The target was a BadM/Rrf2 family transcriptional regulator from Nostocales.

Target sequence, possibly a single domain of the protein: MELSHKFEYALVAMLEIAKSYKSREPRQIKEIAEIQNIPVRYLDQLLGILRSGGLIKSIRGAKGGYILARKPENISVLDVYRCIERLDDVVSVFDTKIKSPNVAQEIWQEATDAAQSVLQKYTLFDLCEKLAVRKQMELMYYI

Starting minibinder sequence: QKPLDKKEQDKAWKEFLKWYERDAKKVKNPKDEKAFIKELRRFLFKNLGVDKDNPFTDDELRFLYRVQRDKIIDKDFFLMFLGLDQ

Co-folded model of the target and the binder:
Amino acid sequence: MELSHKFEYALVAMLEIAKSYKSREPRQIKEIAEIQNIPVRYLDQLLGILRSGGLIKSIRGAKGGYILARKPENISVLDVYRCIERLDDVVSVFDTKIKSPNVAQEIWQEATDAAQSVLQKYTLFDLCEKLAVRKQMELMYYI
Amino acid sequence: QKPLDKKEQDKAWKEFLKWYERDAKKVKNPKDEKAFIKELRRFLFKNLGVDKDNPFTDDELRFLYRVQRDKIIDKDFFLMFLGLDQ
């Protein structure tokens, strides 16, 4: 399991959208792109995948943008990971060559399961809270 | 830009890696990047047919280059950014 560029940028975009959940104001793609320094063309591709995966919704109109499809406390980091990496689908029927796993495969599966458990443990709400606490602690050091 | 099949995607990635390993990773100065982005655009158009109908801006190509230079080289990012995997 690696921190892919797709997953990193997708998670960052989801967090920007999550910040606006309380106000219910749709978050515009150009705002996200400017804040996070991501080209609009690339961000549009990422948001399309996240929308197709049911994590965000688009709102039409001049004041439109993106909103979370559900509460940030109900979207895990693992949900974002699986959506952007497309792991919750069977991507190839030819990859069903299942044999008894050898010892190396067992250890790797155990490591992978542990990593996914960490991603499942954190929600978008939890990450927004961590960022807010971190910012608050930084401000305390500069009084 | 039209999507490539899996074999063509692998070929495009291998060609990009050869070009990148020879030249791209030597660029560390923003002024040098302008010339390098020009060569990147030329490479993408001539070898992969990218950029002919909906051109990428210099800033978009700079983003592609810097992400590959400053982070771990990422095939899926390369293909998706250029619209080659869909």

All structures were computed, and the effect of each substitution was inferred from the predicted interface rather than measured.

## Variant 1: Ile72→Gly + Gly83→Lys

Both substitutions lay in binder loops. Ile72 made a backbone hydrogen bond to the target's His5, while Gly83 only grazed the target's Gln45. The pair was predicted to strengthen binding and became the incumbent.

Gly72 kept the hydrogen bond, which required no side chain, and Lys83 lay against the target's Arg41 and Gln45. The binder's Phe77 gained contact with target Tyr9, although its Phe63 lost target Tyr42. Glycine may have eased the loop's geometry, or the long lysine may have covered more surface; their contributions could not be separated.

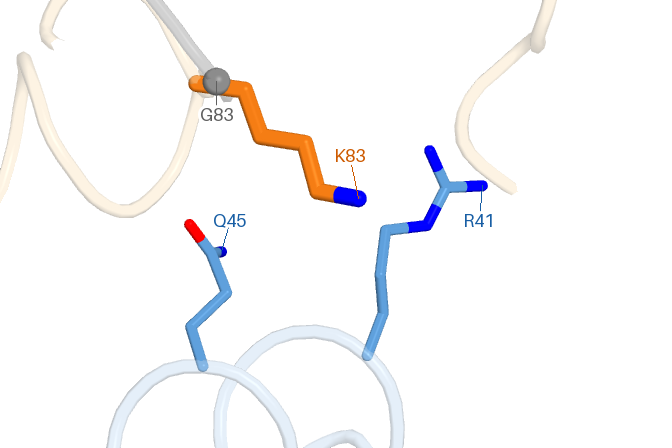
Gly83→Lys beside the target's Arg41 and Gln45, with the old side chain in gray, the new in orange and target residues in blue. The close-ups each come from a single predicted structure, whose polar contacts are dashed; the text follows the consensus of the predictions, so the two can differ.

## Variant 2: Val67→Ser + Asp74→Thr

Val67, in the binder's third helix, rested against the target's His5, and the loop residue Asp74 hydrogen-bonded to that histidine's backbone. Predicted affinity was lower, and the incumbent stood.

Ser67 still touched His5, but Thr74 made no lasting contact with the target. Threonine is shorter than aspartate and uncharged, so it may have been a poorer partner for the backbone. Serine also offers less nonpolar surface than valine, and either change could have been responsible.

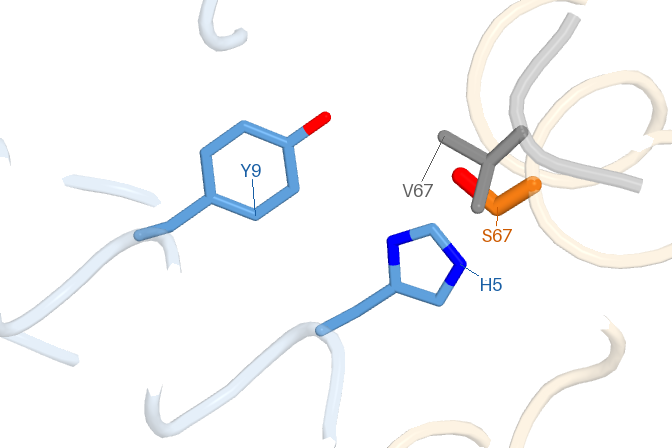
Val67→Ser with the target's His5 and Tyr9.

## Variant 3: Phe63→His

Phe63, also in the third helix, sat against the target's Tyr9 and Pro39. Histidine at this position came out far behind in the prediction and was discarded.

His63 retained the Pro39 contact and formed a hydrogen bond to Tyr9, while the binder's Phe81 also reached Pro39. The new bond evidently did not compensate for a smaller, more polar ring. Burying a polar group means stripping water from it, and this patch probably favored broad hydrophobic coverage.

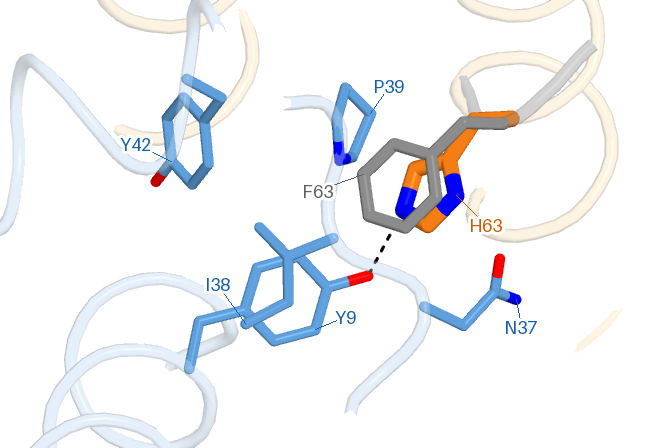
Phe63→His among the target's Tyr9, Asn37, Ile38, Pro39 and Tyr42.

## Variant 4: Ile73→Pro

The binder's Ile73 lay in the loop between the third and fourth helices and only brushed the target's His5. Proline brought a predicted gain, making this variant the incumbent.

Pro73 was just as peripheral, but other binder residues found new partners on the target: Phe63 met Ile38, Val67 met Tyr9, and Asp74 settled against His5. Phe77 lost its contact with Tyr9. Because proline restricts the backbone, it may have held the loop in a shape that positioned the surrounding residues better.

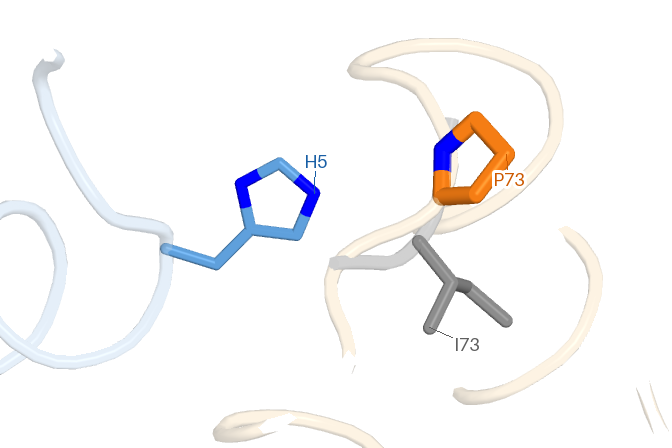
Ile73→Pro near the target's His5.

## Variant 5: Asp76→Asn

Asp76, in the binder's fourth helix, lay close to the target's Glu85, which is also negatively charged. Replacing it with the neutral amide was predicted to weaken binding, so aspartate stayed.

Asn76 had no consistent partner on the target, and no other contact changed. Removing a like charge would ordinarily be expected to help, so the contacts did not explain the result. Aspartate may have contributed within the binder, since negative side chains often stabilize the beginning of a helix.

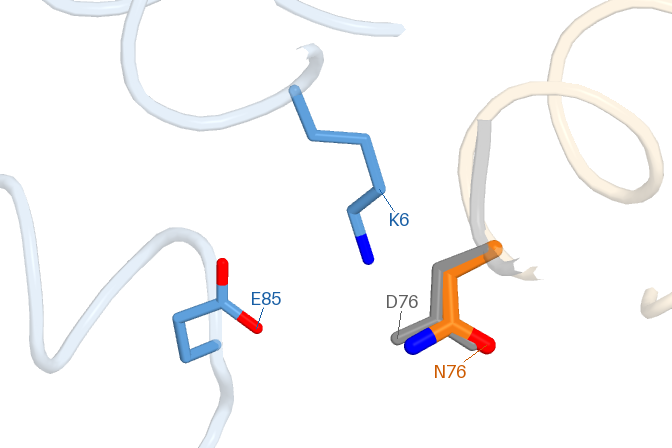
Asp76→Asn with the target's Lys6 and Glu85.

## Variant 6: Phe77→Leu + Phe81→Leu + Lys83→Gln

In the binder's fourth helix, Phe77 contacted the target's His5 and Tyr42, and Phe81 also leaned on Tyr42. Beyond them, Lys83 touched the target's Arg41 and Gln45. The combination produced a large predicted loss and was set aside.

Leu77 scarcely reached Tyr42, and neither Leu81 nor Gln83 maintained contact with the target. The binder's Met80 also lost target Ile49, although Phe63 regained Tyr42. Leucine is hydrophobic but lacks phenylalanine's reach and flat face, so poorer enclosure of Tyr42 was a plausible cause, though no substitution was isolated.

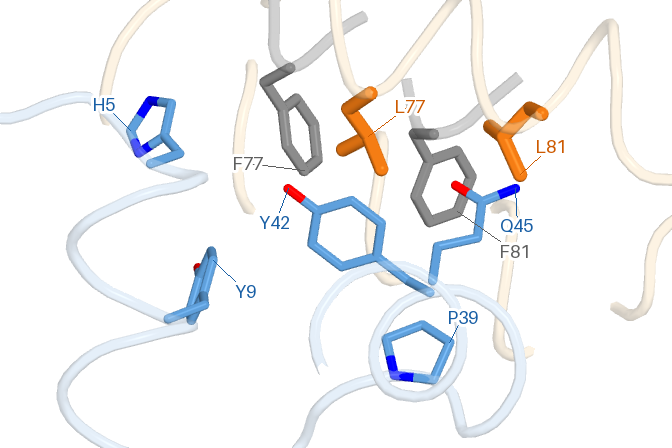
Phe77→Leu + Phe81→Leu with the target's His5, Tyr9, Pro39, Tyr42 and Gln45.

## Variant 7: Asp76→Ser

The binder's Asp76, still near the target's Glu85, was next exchanged for a small hydroxyl side chain. This variant fell behind the incumbent in the prediction and was not retained.

Ser76 made only glancing contact with the target's Ser4, Lys6 and Asp88. The binder's Phe63, Asp74 and Phe77 each gained a contact, but backbone hydrogen bonds from binder Asn54 to target Arg41 and from binder Met80 to target Gln45 disappeared, as did the contact of binder Phe56 with Arg41. These scattered changes suggested a shift in how the binder sat, which may have outweighed any relief of repulsion.

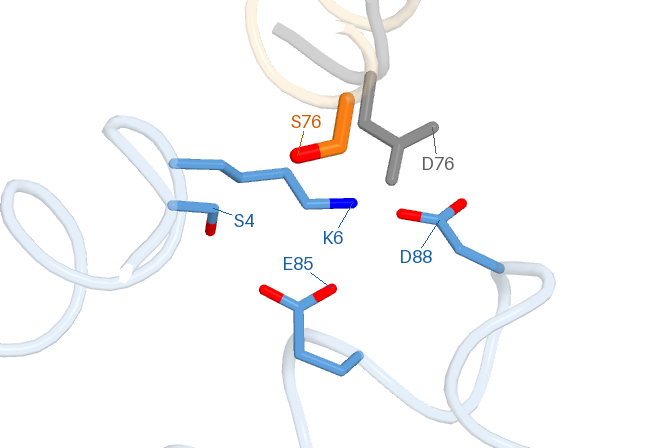
Asp76→Ser with the target's Ser4, Lys6, Glu85 and Asp88.

## Variant 8: Phe56→Trp + Lys83→Glu

The binder's loop residues Phe56 and Lys83 both lay against the target's Arg41, with Lys83 also touching Gln45. Predicted affinity was much lower, and neither substitution was carried forward.

Trp56 hardly met Arg41, and Glu83 only skimmed Gln45, forming no salt bridge with the arginine despite its opposite charge. The backbone hydrogen bonds of the binder's Asn54 and Met80 were lost, even as its Leu84 reached Arg41. The bulkier tryptophan may have displaced its loop, but the charge reversal could also have contributed.

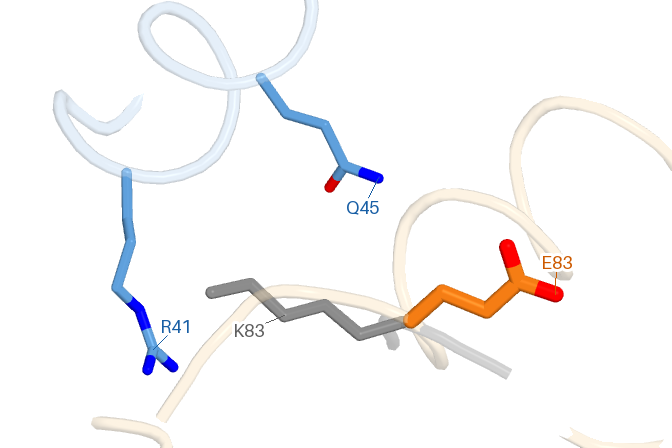
Lys83→Glu beside the target's Arg41 and Gln45.

## Variant 9: Phe56→Tyr + Lys83→Gly

The same two binder residues flanking the target's Arg41 were replaced, this time with tyrosine and glycine. Predicted binding was essentially unchanged, and the incumbent remained.

Tyr56 preserved the Arg41 contact, as suited a ring of nearly the same shape, whereas Gly83 only grazed the target's Gln45. The binder's Phe63 gained target Tyr42, and its Lys71 gained target Tyr9. Lysine at position 83 thus appeared dispensable, unless the tyrosine offset its removal.

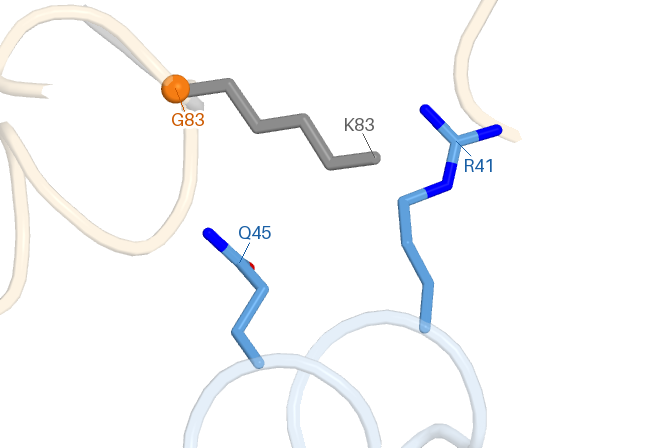
Lys83→Gly beside the target's Arg41 and Gln45.

## Variant 10: Phe56→Arg + Glu60→Ala + Gly72→Ala

The binder's Phe56 rested on the target's Arg41, while Glu60, in the third helix, formed a salt bridge with that arginine and touched target Pro39. Gly72 supplied the backbone hydrogen bond to target His5. Together, the substitutions were predicted to weaken binding severely and were rejected.

The binder could not be placed reliably, so no new contacts could be assigned. Removing Arg41's negative partner while introducing a positive neighbor probably made this region electrostatically unfavorable, although an effect of Ala72 could not be excluded.

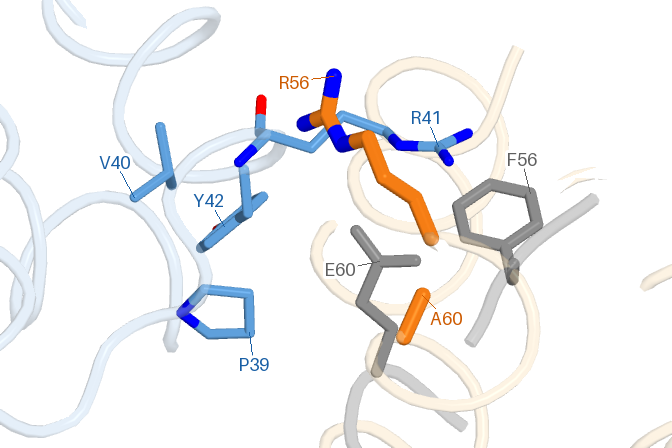
Glu60→Ala + Phe56→Arg, laid onto the earlier design's pose, with the target's Pro39, Val40, Arg41 and Tyr42.

## Variant 11: Phe56→Tyr + Phe63→Trp + Met80→His

The binder's Phe56 contacted the target's Arg41, and Phe63 covered the target's Tyr9, Ile38 and Pro39. Met80, in the fourth helix, nestled among the target's Lys6, Tyr42, Gln45, Leu46 and Ile49, with a backbone hydrogen bond to Gln45. This variant came out ahead in the prediction and became the incumbent.

All of those contacts survived. Trp63 additionally reached Tyr42 and hydrogen-bonded to the backbone of the target's Asn37, while His80 added a hydrogen bond to Tyr42. The binder's Glu60 lay more closely against Arg41 and its Phe77 regained Tyr9, though Lys83 left Arg41. Unlike histidine at position 63, the new rings at 63 and 80 added hydrogen bonds without any apparent sacrifice of coverage. This was a likely source of the gain, but neither was tested alone.

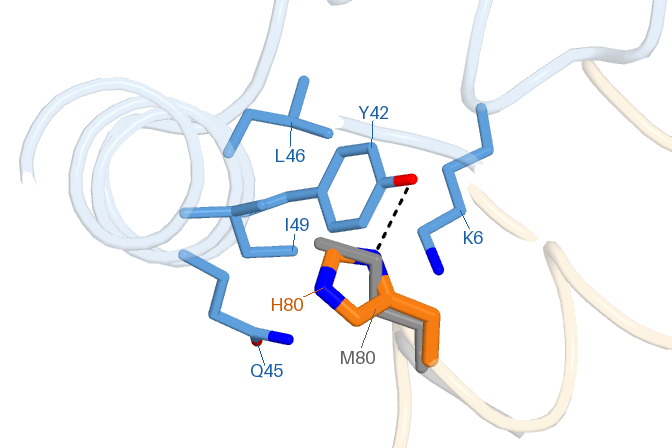
Met80→His among the target's Lys6, Tyr42, Gln45, Leu46 and Ile49.

## Variant 12: Phe81→Tyr

The binder's Phe81 leaned on the target's Tyr42 from the fourth helix. Adding a hydroxyl to its ring caused a large predicted loss, and phenylalanine was kept.

No dependable arrangement of the complex emerged, leaving the cause uncertain. The hydroxyl may have crowded its neighbors or been buried without a hydrogen-bonding partner.

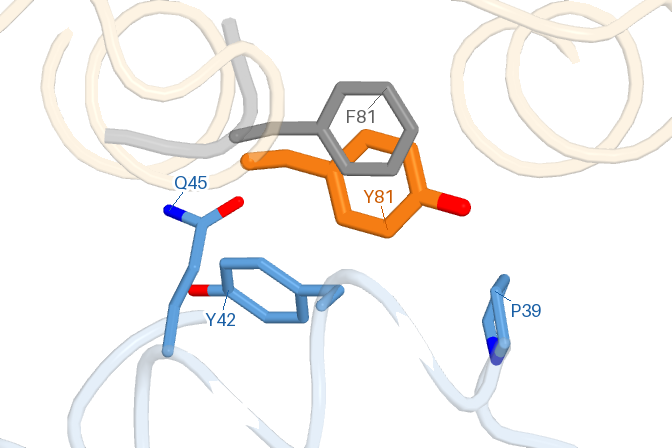
Phe81→Tyr, laid onto the earlier design's pose, with the target's Pro39, Tyr42 and Gln45.

## Variant 13: Gln68→Ile

Gln68, in the binder's third helix, made only marginal contact with the target's His5. With isoleucine, predicted affinity stayed about level, and the incumbent was retained.

Ile68 did not engage the target consistently, and the rest of the interface was undisturbed. The glutamine's light touch therefore seemed to contribute little.

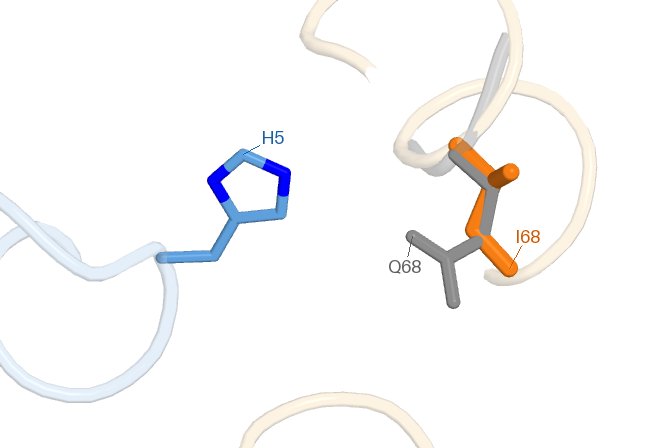
Gln68→Ile near the target's His5.

## Variant 14: Gln68→Ser

The same binder glutamine, at the fringe of the target's His5, was changed to serine. Predicted affinity was lower, so Gln68 remained.

Ser68 likewise made no lasting contact. The binder's Glu60 gained target Pro39, but Asn54 lost its backbone hydrogen bond to target Arg41. Since isoleucine had been tolerated without touching His5, the cause was probably indirect, perhaps serine's weaker support of the helix.

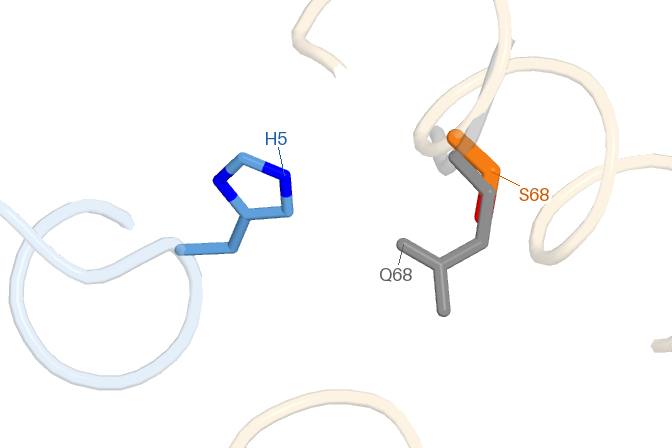
Gln68→Ser near the target's His5.

## Variant 15: Arg62→Val + Asp76→Ser

Arg62, in the binder's third helix, had no regular contact with the target, while Asp76 remained near the target's Glu85. The pair came out far behind in the prediction and was dropped.

Val62 also stayed clear of the target, and Ser76 brushed the target's Ser4 and Asp88. The binder's Asp74 gained Ser4, but Asn54 lost its hydrogen bond to target Arg41, and His80 no longer rested against target Gln45. Valine is a poorer helix former than arginine and may have compounded the effect of serine, although it was never tested alone.

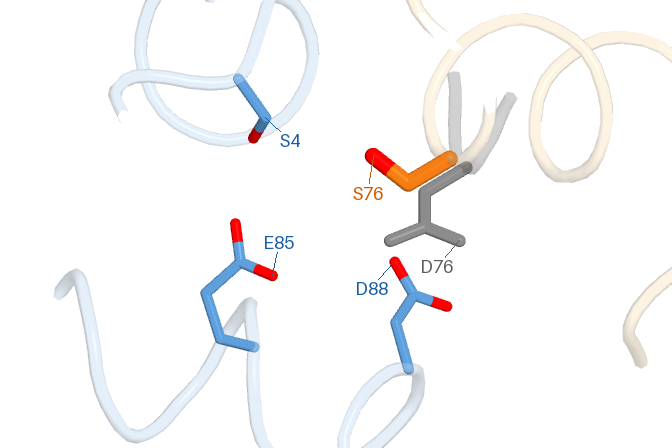
Asp76→Ser with the target's Ser4, Glu85 and Asp88.

## Variant 16: Glu15→Lys + Asp76→Ser

Glu15 lay in the binder's first helix with no persistent target partner, and Asp76 neighbored the target's Glu85. The prediction showed no appreciable difference, leaving the incumbent in place.

Lys15 did not engage the target. Ser76 lightly touched the target's Ser4 and Lys6, and the binder's Asp74 gained Ser4. This time the hydrogen bond from binder Asn54 to target Arg41 survived, consistent with serine being tolerable when the remaining interface held. The contacts did not reveal whether Lys15 played a part.

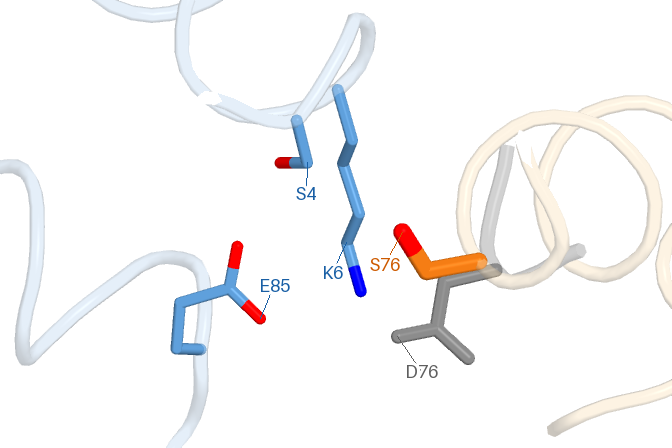
Asp76→Ser with the target's Ser4, Lys6 and Glu85.

## The final design and the target's preferences

The best design was variant 11, which carried Phe56→Tyr + Phe63→Trp + Ile72→Gly + Ile73→Pro + Met80→His + Gly83→Lys. Its interface was confidently modelled, and its predicted affinity was far higher than that of the starting design.

Final sequence: QKPLDKKEQDKAWKEFLKWYERDAKKVKNPKDEKAFIKELRRFLFKNLGVDKDNPYTDDELRWLYRVQRDKGPDKDFFLHFLKLDQ

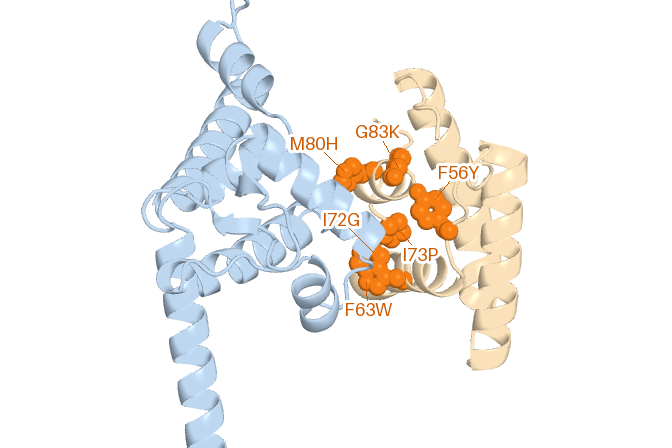
The final complex, with the target in pale blue, the binder in pale orange and side chains that differ from the start as orange spheres.

The predictions favored a binder that surrounded the target's Tyr9, Ile38, Pro39 and Tyr42 with aromatic rings: a large, mostly nonpolar ring at binder position 63 and phenylalanines at 77 and 81. Histidine at 80, in the best combination, filled the neighboring site while hydrogen-bonding to Tyr42. The target's Arg41 was best accommodated by binder Glu60, phenylalanine or tyrosine at 56, and backbone hydrogen bonds from Asn54 and Pro55. Around the target's His5, the favored binder offered Val67 and a Gly72–Pro73–Asp74 loop, with Lys71 forming a salt bridge to target Glu8.

The predictions disfavored histidine at binder position 63, tyrosine at 81 and serine at 68, as well as combinations that shrank the rings at 77 and 81, placed tryptophan at 56 with glutamate at 83, or made the surroundings of Arg41 more positive. Removing the charge of binder Asp76 never gave a predicted gain, despite its proximity to target Glu85. New hydrogen bonds were favored where they came with close nonpolar contact and left the existing backbone bonds intact.